# Reading a nanobody interface, swap by swap

The target is the Complex 1 LYR protein domain-containing protein from Rhizoctonia solani.

Target sequence: MTWIRIRPTIAMRRLSGLQKEVLGLYRRALRMARSKPASSRENFNILVQYEFRVRGAVSPRDVGTIEYLVRRGQKRLEMLEDPGVKECWISGEMREWWQTKNETSH

Starting nanobody, numbered sequentially along the chain: EVQLVESGGGLVQPGGSLRLSCTASGMTNKYSDPGWYRQAPGNQRELAATIMDDGVQLYADSVKGRFTISRDKNTVYLQMNSLKPEDTAVYYCHLQEFGKYEEGKDYWGQGTQVTVSS

Predicted structure:
């Protein structure tokens, strides 16, 4: 995820705080995925990676979009963390992206 | 401002089917992850199904394979097949409305009763 690598030298305190929020959300999302049954973990991991690497590929200066994505991510993660949610059905777009990402180019 | 109108509940025998509809009006911002929650007497409200903006679907383990969520513009549907007495509950439509610079707002319908009984 491109913006996770932003050093806090550009928008000092404000950007540093938002970066910490995003990292915390990402770690929480990874814990959610690991908590799922072994048979379904891959789909949850694909969802998490897609949301952070594809949907979250925004300019580090676009604070408004980043804050919007964090708010949506928090609400989505609350739903995903429900103990009654043991599987998810990802989109074909996400699955195709994951397969392409894992392929070795020569 | 956003209003959710639910319909399609009722009394049905075990093994039967019902289709719930929820129509949203008054939305001015991007749509959220609409879904259906249910609450049986004495229980907490629980997620039954949701369909995310990017097409990801979530189902409670108790309804998977029997319930199907879908959407068409401002209407969200829940097709409920092979209904069981334990599906008896008030079903609530839920969605969130987000603006880029605004906090999301939760909207709930008033609920529609589903009763599965002989």
């Amino acid at each position: 995820m491109t913006w996770i690598r932003i050093r806090p030298t550009i928008a000092m305190r404000r950007l540093s705080g938002l970066q910490k929020e995003v990292l915390g959300l990402y770690r929480r999302a990874l814990r959610m995925a690991r908590s799922k049954p072994a048979s379904s973990r891959e789909n949850f991991n694909i969802l998490v990676q897609y949301e952070f690497r594809v949907r979250g590929a925004v300019s580090p200066r676009d604070v408004g979009t980043i804050e919007y994505l964090v708010r949506r991510g928090q609400k989505r993660l609350e739903m995903l963390e429900d103990p009654g949610v043991k599987e998810c059905w990802i989109s074909g777009e996400m699955r195709e992206w994951w397969q392409t990402k894992n392929e070795t180019s020569h | 401002e956003v209003q959710l109108v639910e319909s399609g509940g009722g009394l049905v025998q075990p093994g039967g089917s019902l289709r719930l509809s929820c129509t949203a009006s008054g939305m001015t911002n991007k749509y959220s992850d609409p879904g259906w929650y249910r609450q049986a007497p004495g229980n907490q409200r629980e997620l039954a199904a949701t369909i995310m903006d990017d097409g990801v679907q979530l189902y409670a383990d108790s309804v998977k394979g029997r319930f199907t969520i879908s959407r068409d513009k401002n209407t969200v549907y829940l097709q409920m097949n092979s209904l069981k007495p334990e599906d008896t509950a008030v079903y609530y439509c839920h969605l969130q409305e987000f603006g880029k610079y605004e906090e999301g707002k939760d909207y709930w319908g008033q609920g529609t009763q589903v009763t599965v009984s002989s």

Every structure and outcome here was computed, and none rests on a binding measurement.

## Round 1: S32V and M52L

The starting design served as the first template. Its S32, in CDR1, had no steady contact, while M52, in CDR2, packed against target R76. Per the model, the swaps moved binding downward.

V32 reached target R72, and L52 still met R76. Branched leucine may have fitted less well than flexible methionine, though the contacts alone did not explain the loss.

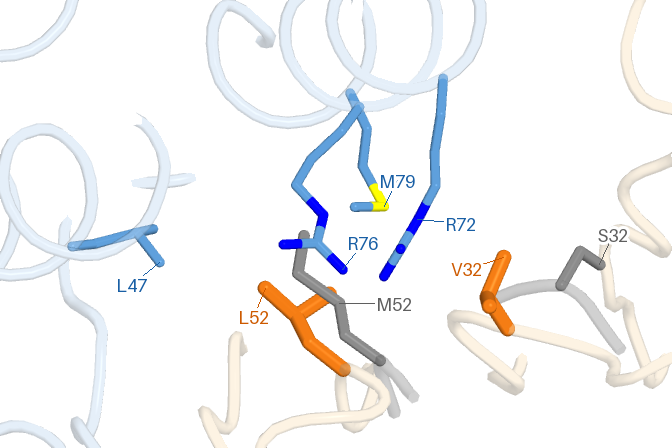
S32V and M52L near target R72, R76 and M79, with old side chains gray, new ones orange and target residues blue. Each close-up shows one of several predicted models, with close polar atoms joined by dashes; the discussion ignores those that don't recur across predictions.

## Round 2: E102L and G104L

In CDR3, E102 made a backbone hydrogen bond to target R71, which G104 only grazed. The variant's affinity was estimated to be far below the template's.

The model could not place this binder confidently. Removing a charge near arginine, or loading the glycine position with bulk, may have upset the loop.

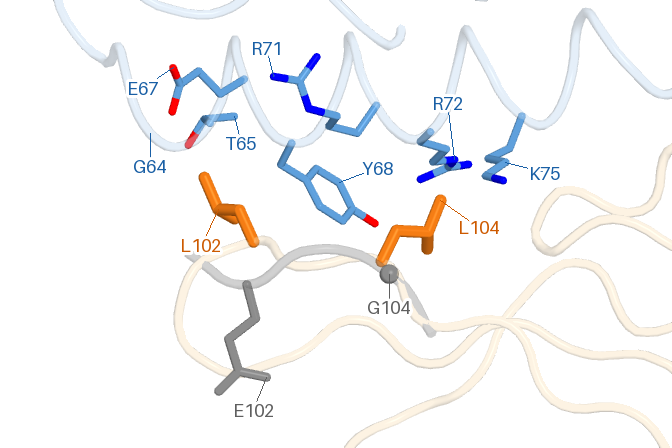
E102L and G104L beside target Y68, R71 and K75.

## Round 3: G55W and G99P

Binder G55 brushed target W89, and G99 hydrogen-bonded through its backbone to R71. Bearing these swaps, the binder was predicted to bind less strongly.

W55 packed against target R55, S91, E93 and M94 and bonded backbone to backbone with S91, while P99 kept the R71 bond. However, binder D33 lost its packing on R76 and M79. Either the large ring or the rigid proline may have strained its loop.

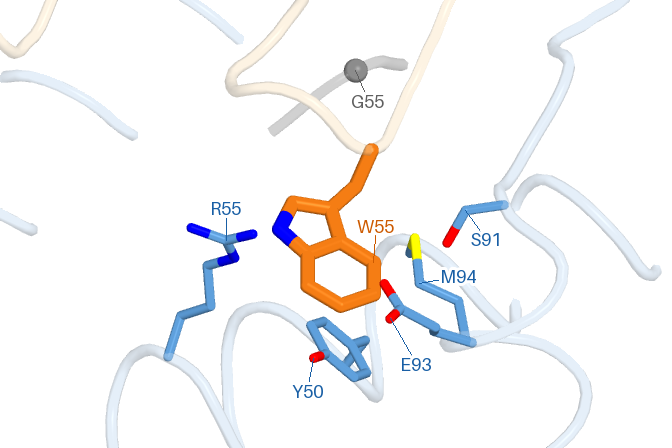
G55W among target R55, S91, E93 and M94.

## Round 4: G99M and G104A

These CDR3 glycines both lay by target R71, G99 bonded to it and G104 at the edge of contact. The predicted result was a gain in binding, making this variant the template.

M99 preserved the backbone bond, and A104 had no steady partner. Binder D54 gained a salt bridge to target R72, while D33 lost the same packing as in round 3. Replacing glycines may have steadied the loop without proline's severe restriction.

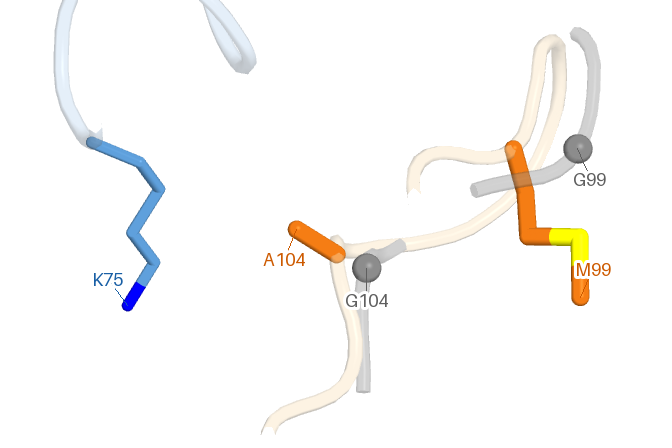
G99M and G104A with target K75.

## Round 5: L58I and Q96L

Binder L58 sat against target L80, V85 and C88, and Q96 lay along K75. The swaps appeared beneficial to predicted binding and were carried forward.

I58 kept those partners and added target M79, while L96 stayed on K75. Binder L47 also reached M79, and M52 reached L80. Better hydrophobic packing probably outweighed the loss of binder D54's salt bridges to R72 and R76, although neither swap was tested alone.

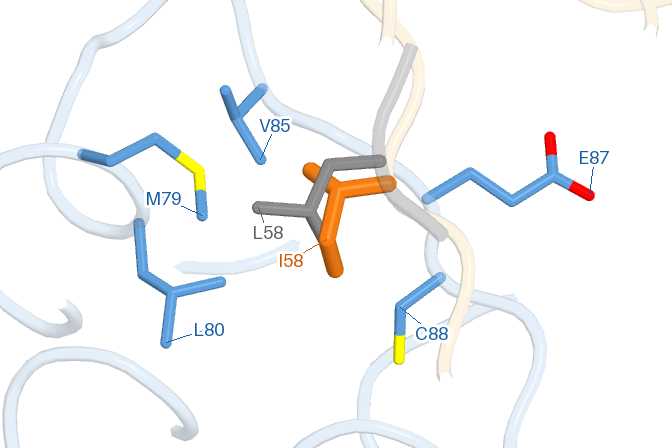
L58I against target M79, L80, V85 and C88.

## Round 6: F98A and K100R

Binder F98 rested on target Y68 and R72. K100 packed on Y68 and hydrogen-bonded to T65 and, through the backbone, R71. Modelled binding moved downward from the template's.

A98 kept its neighbors but offered them much less surface. R100 held T65 and found G64 and a salt bridge with D62, yet its Y68 and R71 contacts vanished, as did binder M99's bond to R71. The new charge pair apparently could not compensate.

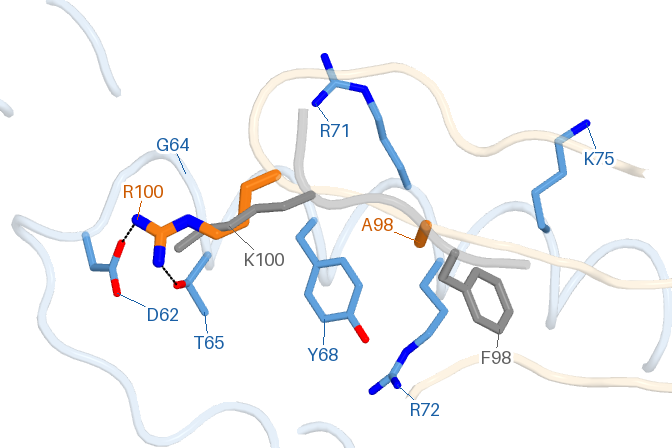
F98A and K100R near target D62, T65, Y68 and R72.

## Round 7: D54Y and E103Y

Binder D54 formed a salt bridge with target R55 but sat close to the like-charged E51. E103 hardly reached R71. Estimated affinity stayed close to that of the template, which was retained.

Y54 hydrogen-bonded to E51 and packed among target L47, Y50, R55 and M94, while Y103 leaned on R71. These gains may have been offset by losing the salt bridge and binder M52's contact with L80.

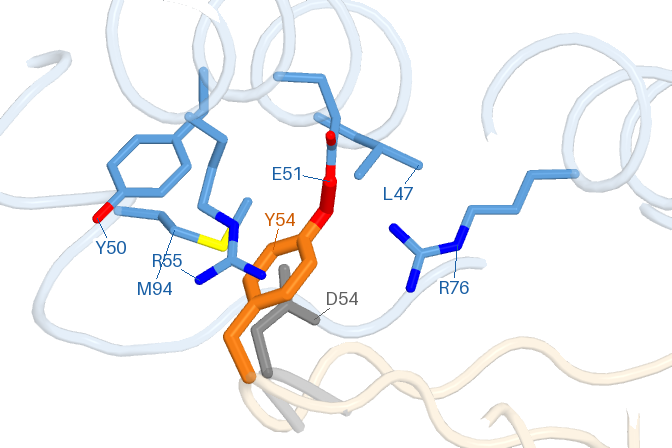
D54Y among target L47, Y50, E51, R55 and M94.

## Round 8: D54W and L96F

Binder D54 again started between target E51 and R55, with L96 on K75. With both swaps, the binder was expected to hold the target less strongly.

W54 packed on target Y50, R55 and E93 but lacked tyrosine's bond to E51, and binder D53 now lay near that like charge. F96 remained on K75. Either ring may have been too bulky for its site.

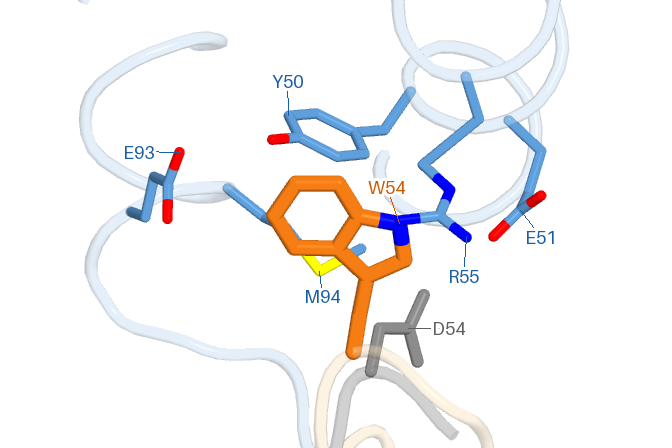
D54W beside target Y50, R55 and E93.

## Round 9: Y59H and L96H

Binder Y59 packed against target W89, and L96 against K75. The computed result was a loss of binding relative to the template.

H59 only skimmed target G84, E87 and W89, and binder M52 lost L80. H96 still met K75. Histidine probably covered the tryptophan less well than tyrosine, and may have suited lysine's hydrocarbon stem less than leucine.

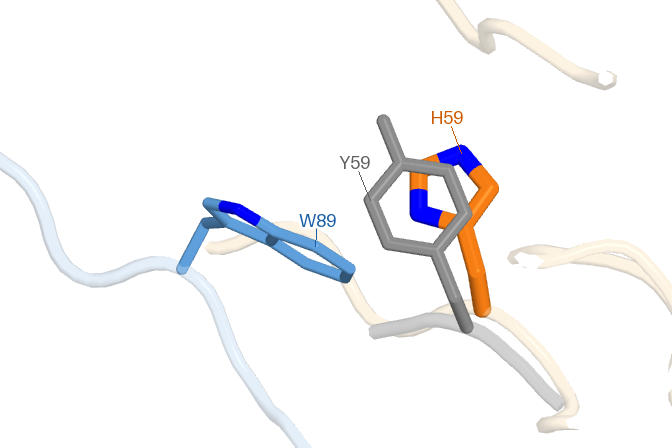
Y59H next to target W89.

## Round 10: D33Q and M52I

Binder D33 made a salt bridge with target R76, while M52 packed on R76 and L80. In the prediction, the swaps appeared highly detrimental to binding.

Q33 offered R76 only a neutral hydrogen bond, and I52 touched target L47 instead of methionine's partners. Weakening both charge pairing and packing at the same arginine plausibly explained the large drop.

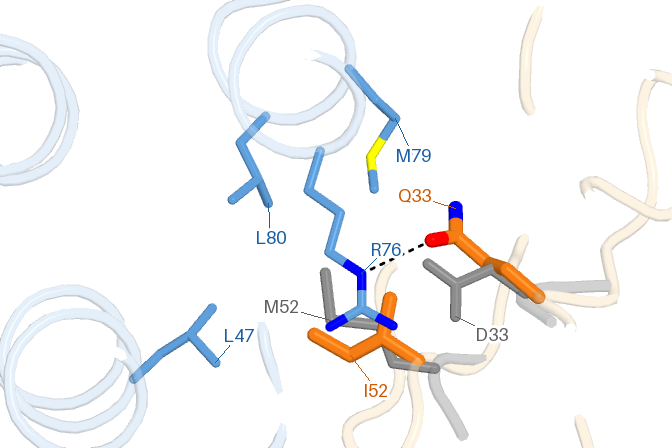
D33Q and M52I around target L47, R76 and L80.

## Round 11: D54S and V56A

Binder D54 paired with target R55 beside the acidic E51, and V56 packed on target L47 and M94. Per the model, binding moved upward, and this variant became the template.

S54 turned the repulsion with E51 into a hydrogen bond, though binder D53 now sat near that glutamate. A56 retained only M94. Binder I58 lost V85, but Y59 gained a backbone bond with target K86 and packing on E87. Smaller side chains may have let CDR2 settle against the target's strand.

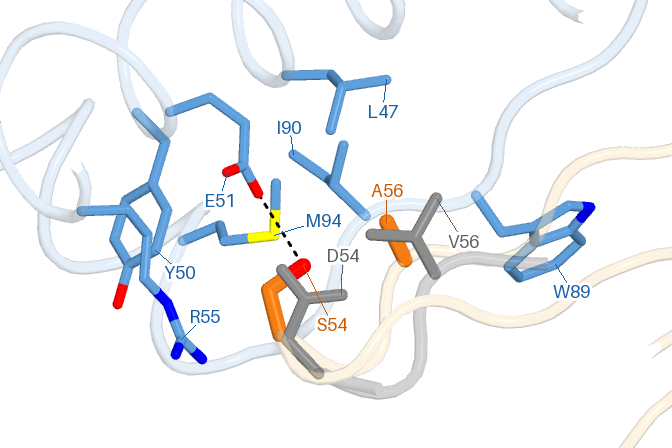
D54S and V56A near target L47, E51, R55 and M94.

## Round 12: M52I and F98A

Binder M52 now touched target L47 and R76, and F98 spanned Y68, R72 and R76. The variant's affinity was estimated to be lower than the template's.

I52 kept only R76, and A98 only Y68. Binder Y59 lost its newly gained contacts, and M99 its R71 bond. Both swaps had featured in earlier losses, suggesting that methionine's reach and phenylalanine's broad face were useful.

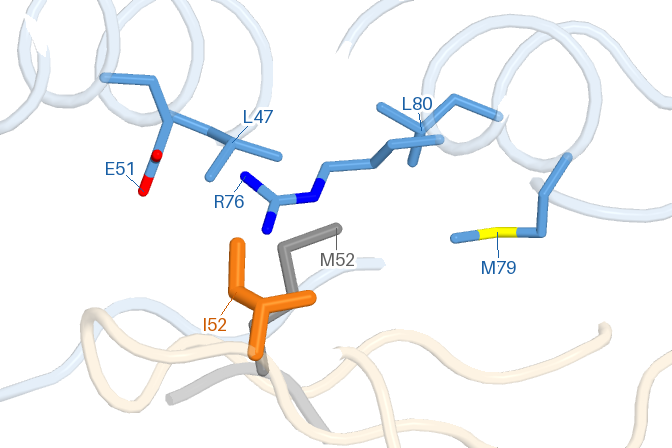
M52I beside target L47 and R76.

## Round 13: D33F and I58M

Binder D33 held its salt bridge to target R76, and I58 nestled against M79, L80 and C88. Bearing these swaps, the binder was predicted to bind far less strongly.

No reliable pose emerged. Phenylalanine could not supply the charge, and methionine may have fitted the hydrophobic patch poorly, but their effects could not be separated.

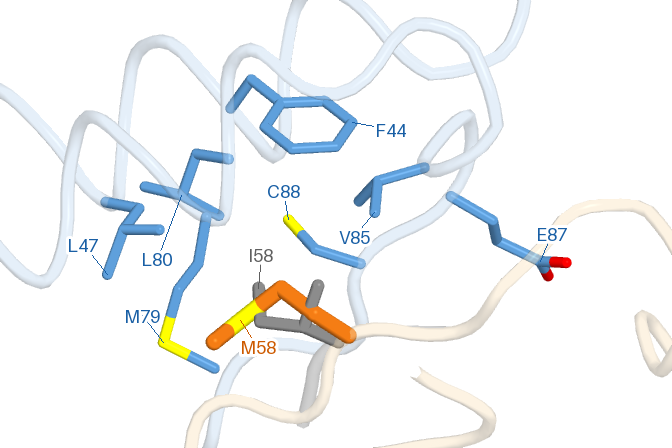
I58M with target M79, L80 and C88.

## Round 14: D33Y and S54H

Binder D33 was paired with target R76, and S54 hydrogen-bonded to E51. The modelled result was a large loss of binding.

Y33 packed on R72 and R76 and hydrogen-bonded to R72. H54 kept the E51 bond and added target Y50, S91 and M94, while binder Y59 lost its K86 bond and E87 packing. As with the other replacements for D33, the missing negative charge was a likely cause.

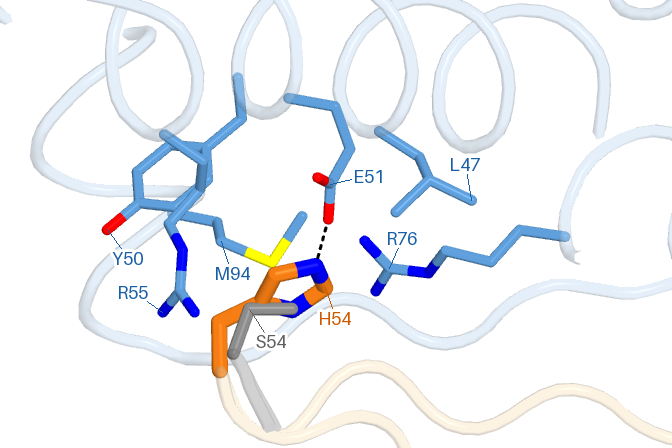
S54H among target Y50, E51 and M94.

## Round 15: I58D and A104M

Binder I58 lay on target M79, L80 and C88, while A104 just brushed K75. The swaps appeared severely detrimental to predicted binding.

The binder's position was too uncertain to assign contacts. Burying aspartate against a hydrophobic patch was probably costly, and M104 echoed the bulky residue tried there in round 2.

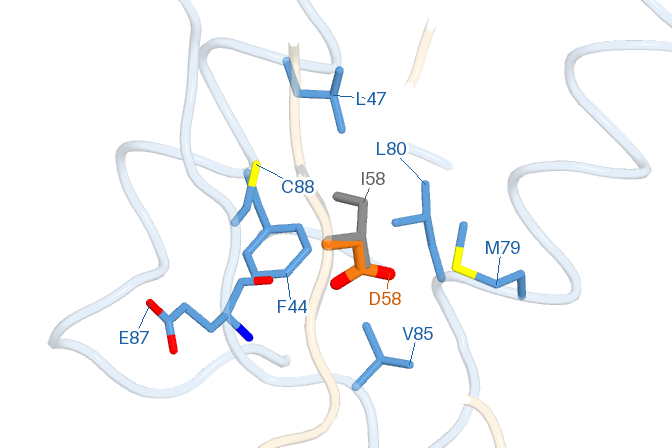
I58D, overlaid on the template's pose, near target M79, L80 and C88.

## Round 16: S54I and G55A

Binder S54 bonded to target E51, and G55 lay just within reach of W89. Computed binding moved sharply downward.

I54 had no steady contact, and A55 merely grazed target W89, I90 and S91. Binder D53 lost its R72 salt bridge, M52 its packing on target L47, and Y59 its K86 bond. Isoleucine could not hydrogen-bond to E51, and the turn may have needed glycine's flexibility.

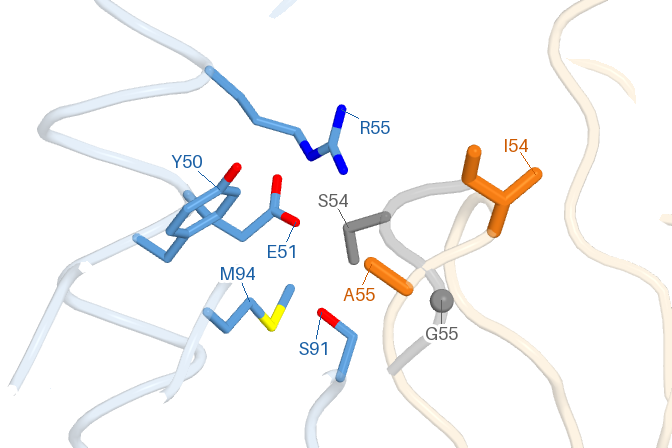
S54I and G55A near target E51, R55 and S91.

## Round 17: D53F and D106W

Binder D53, though close to target E51, formed salt bridges with R55, R72 and R76. D106 had only a marginal contact with K75. Affinity was estimated to be far lower than the template's.

F53 merely packed on R55, W106 remained marginal, and binder Y59 lost its K86 bond. Leaving the arginine cluster without this counter-charge was the likeliest cause.

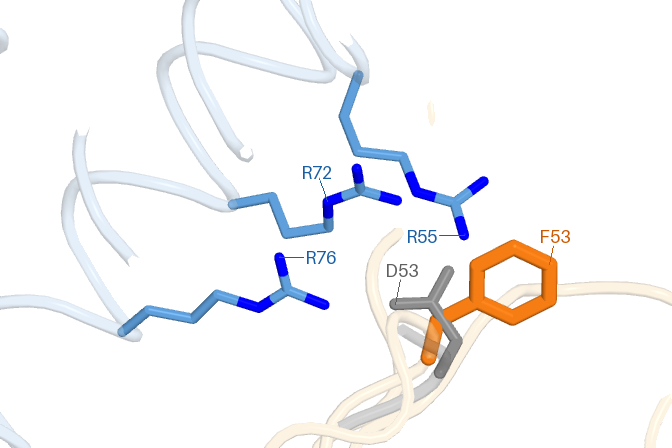
D53F facing target R55, R72 and R76.

## What the target asks of a binder

The best design came from round 11 and carried D54S, V56A, L58I, Q96L, G99M and G104A. It had a confidently modelled interface and was predicted to bind far better than the start.

Final sequence: EVQLVESGGGLVQPGGSLRLSCTASGMTNKYSDPGWYRQAPGNQRELAATIMDSGAQIYADSVKGRFTISRDKNTVYLQMNSLKPEDTAVYYCHLLEFMKYEEAKDYWGQGTQVTVSS

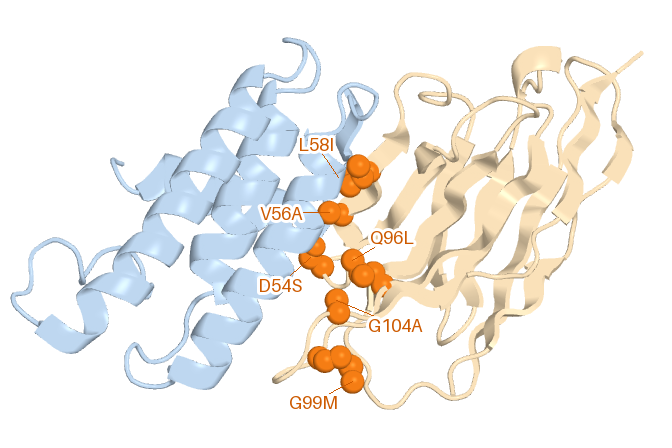
The final complex, with the target pale blue, the binder pale orange and side chains that differ from the start as orange spheres.

Because swaps came in pairs, individual preferences remain inferences. The predictions favored acidic binder residues at 33 and 53, facing the target's R55, R72 and R76 cluster. They also favored hydrophobic packing: I58 on target M79, L80 and C88, M52 on target L47 and R76, L96 along K75, and F98 across Y68, R72 and R76.

Backbone bonds anchored both loops, joining binder Q57, Y59 and D61 to the target's G84–W89 stretch, and binder M99, K100 and E102 to R71. Binder Y59 also supplied a ring against W89. Facing target E51, a small hydrogen-bond donor was favored at 54, though tyrosine seemed tolerated, with glycine at 55 and alanine at 56.

The predictions argued against neutralizing binder positions 33 or 53, burying charge at 58, branching at 52, shrinking 98, or adding bulk at 55, 96 or 104. Extra contacts from large rings did not by themselves bring better predicted binding.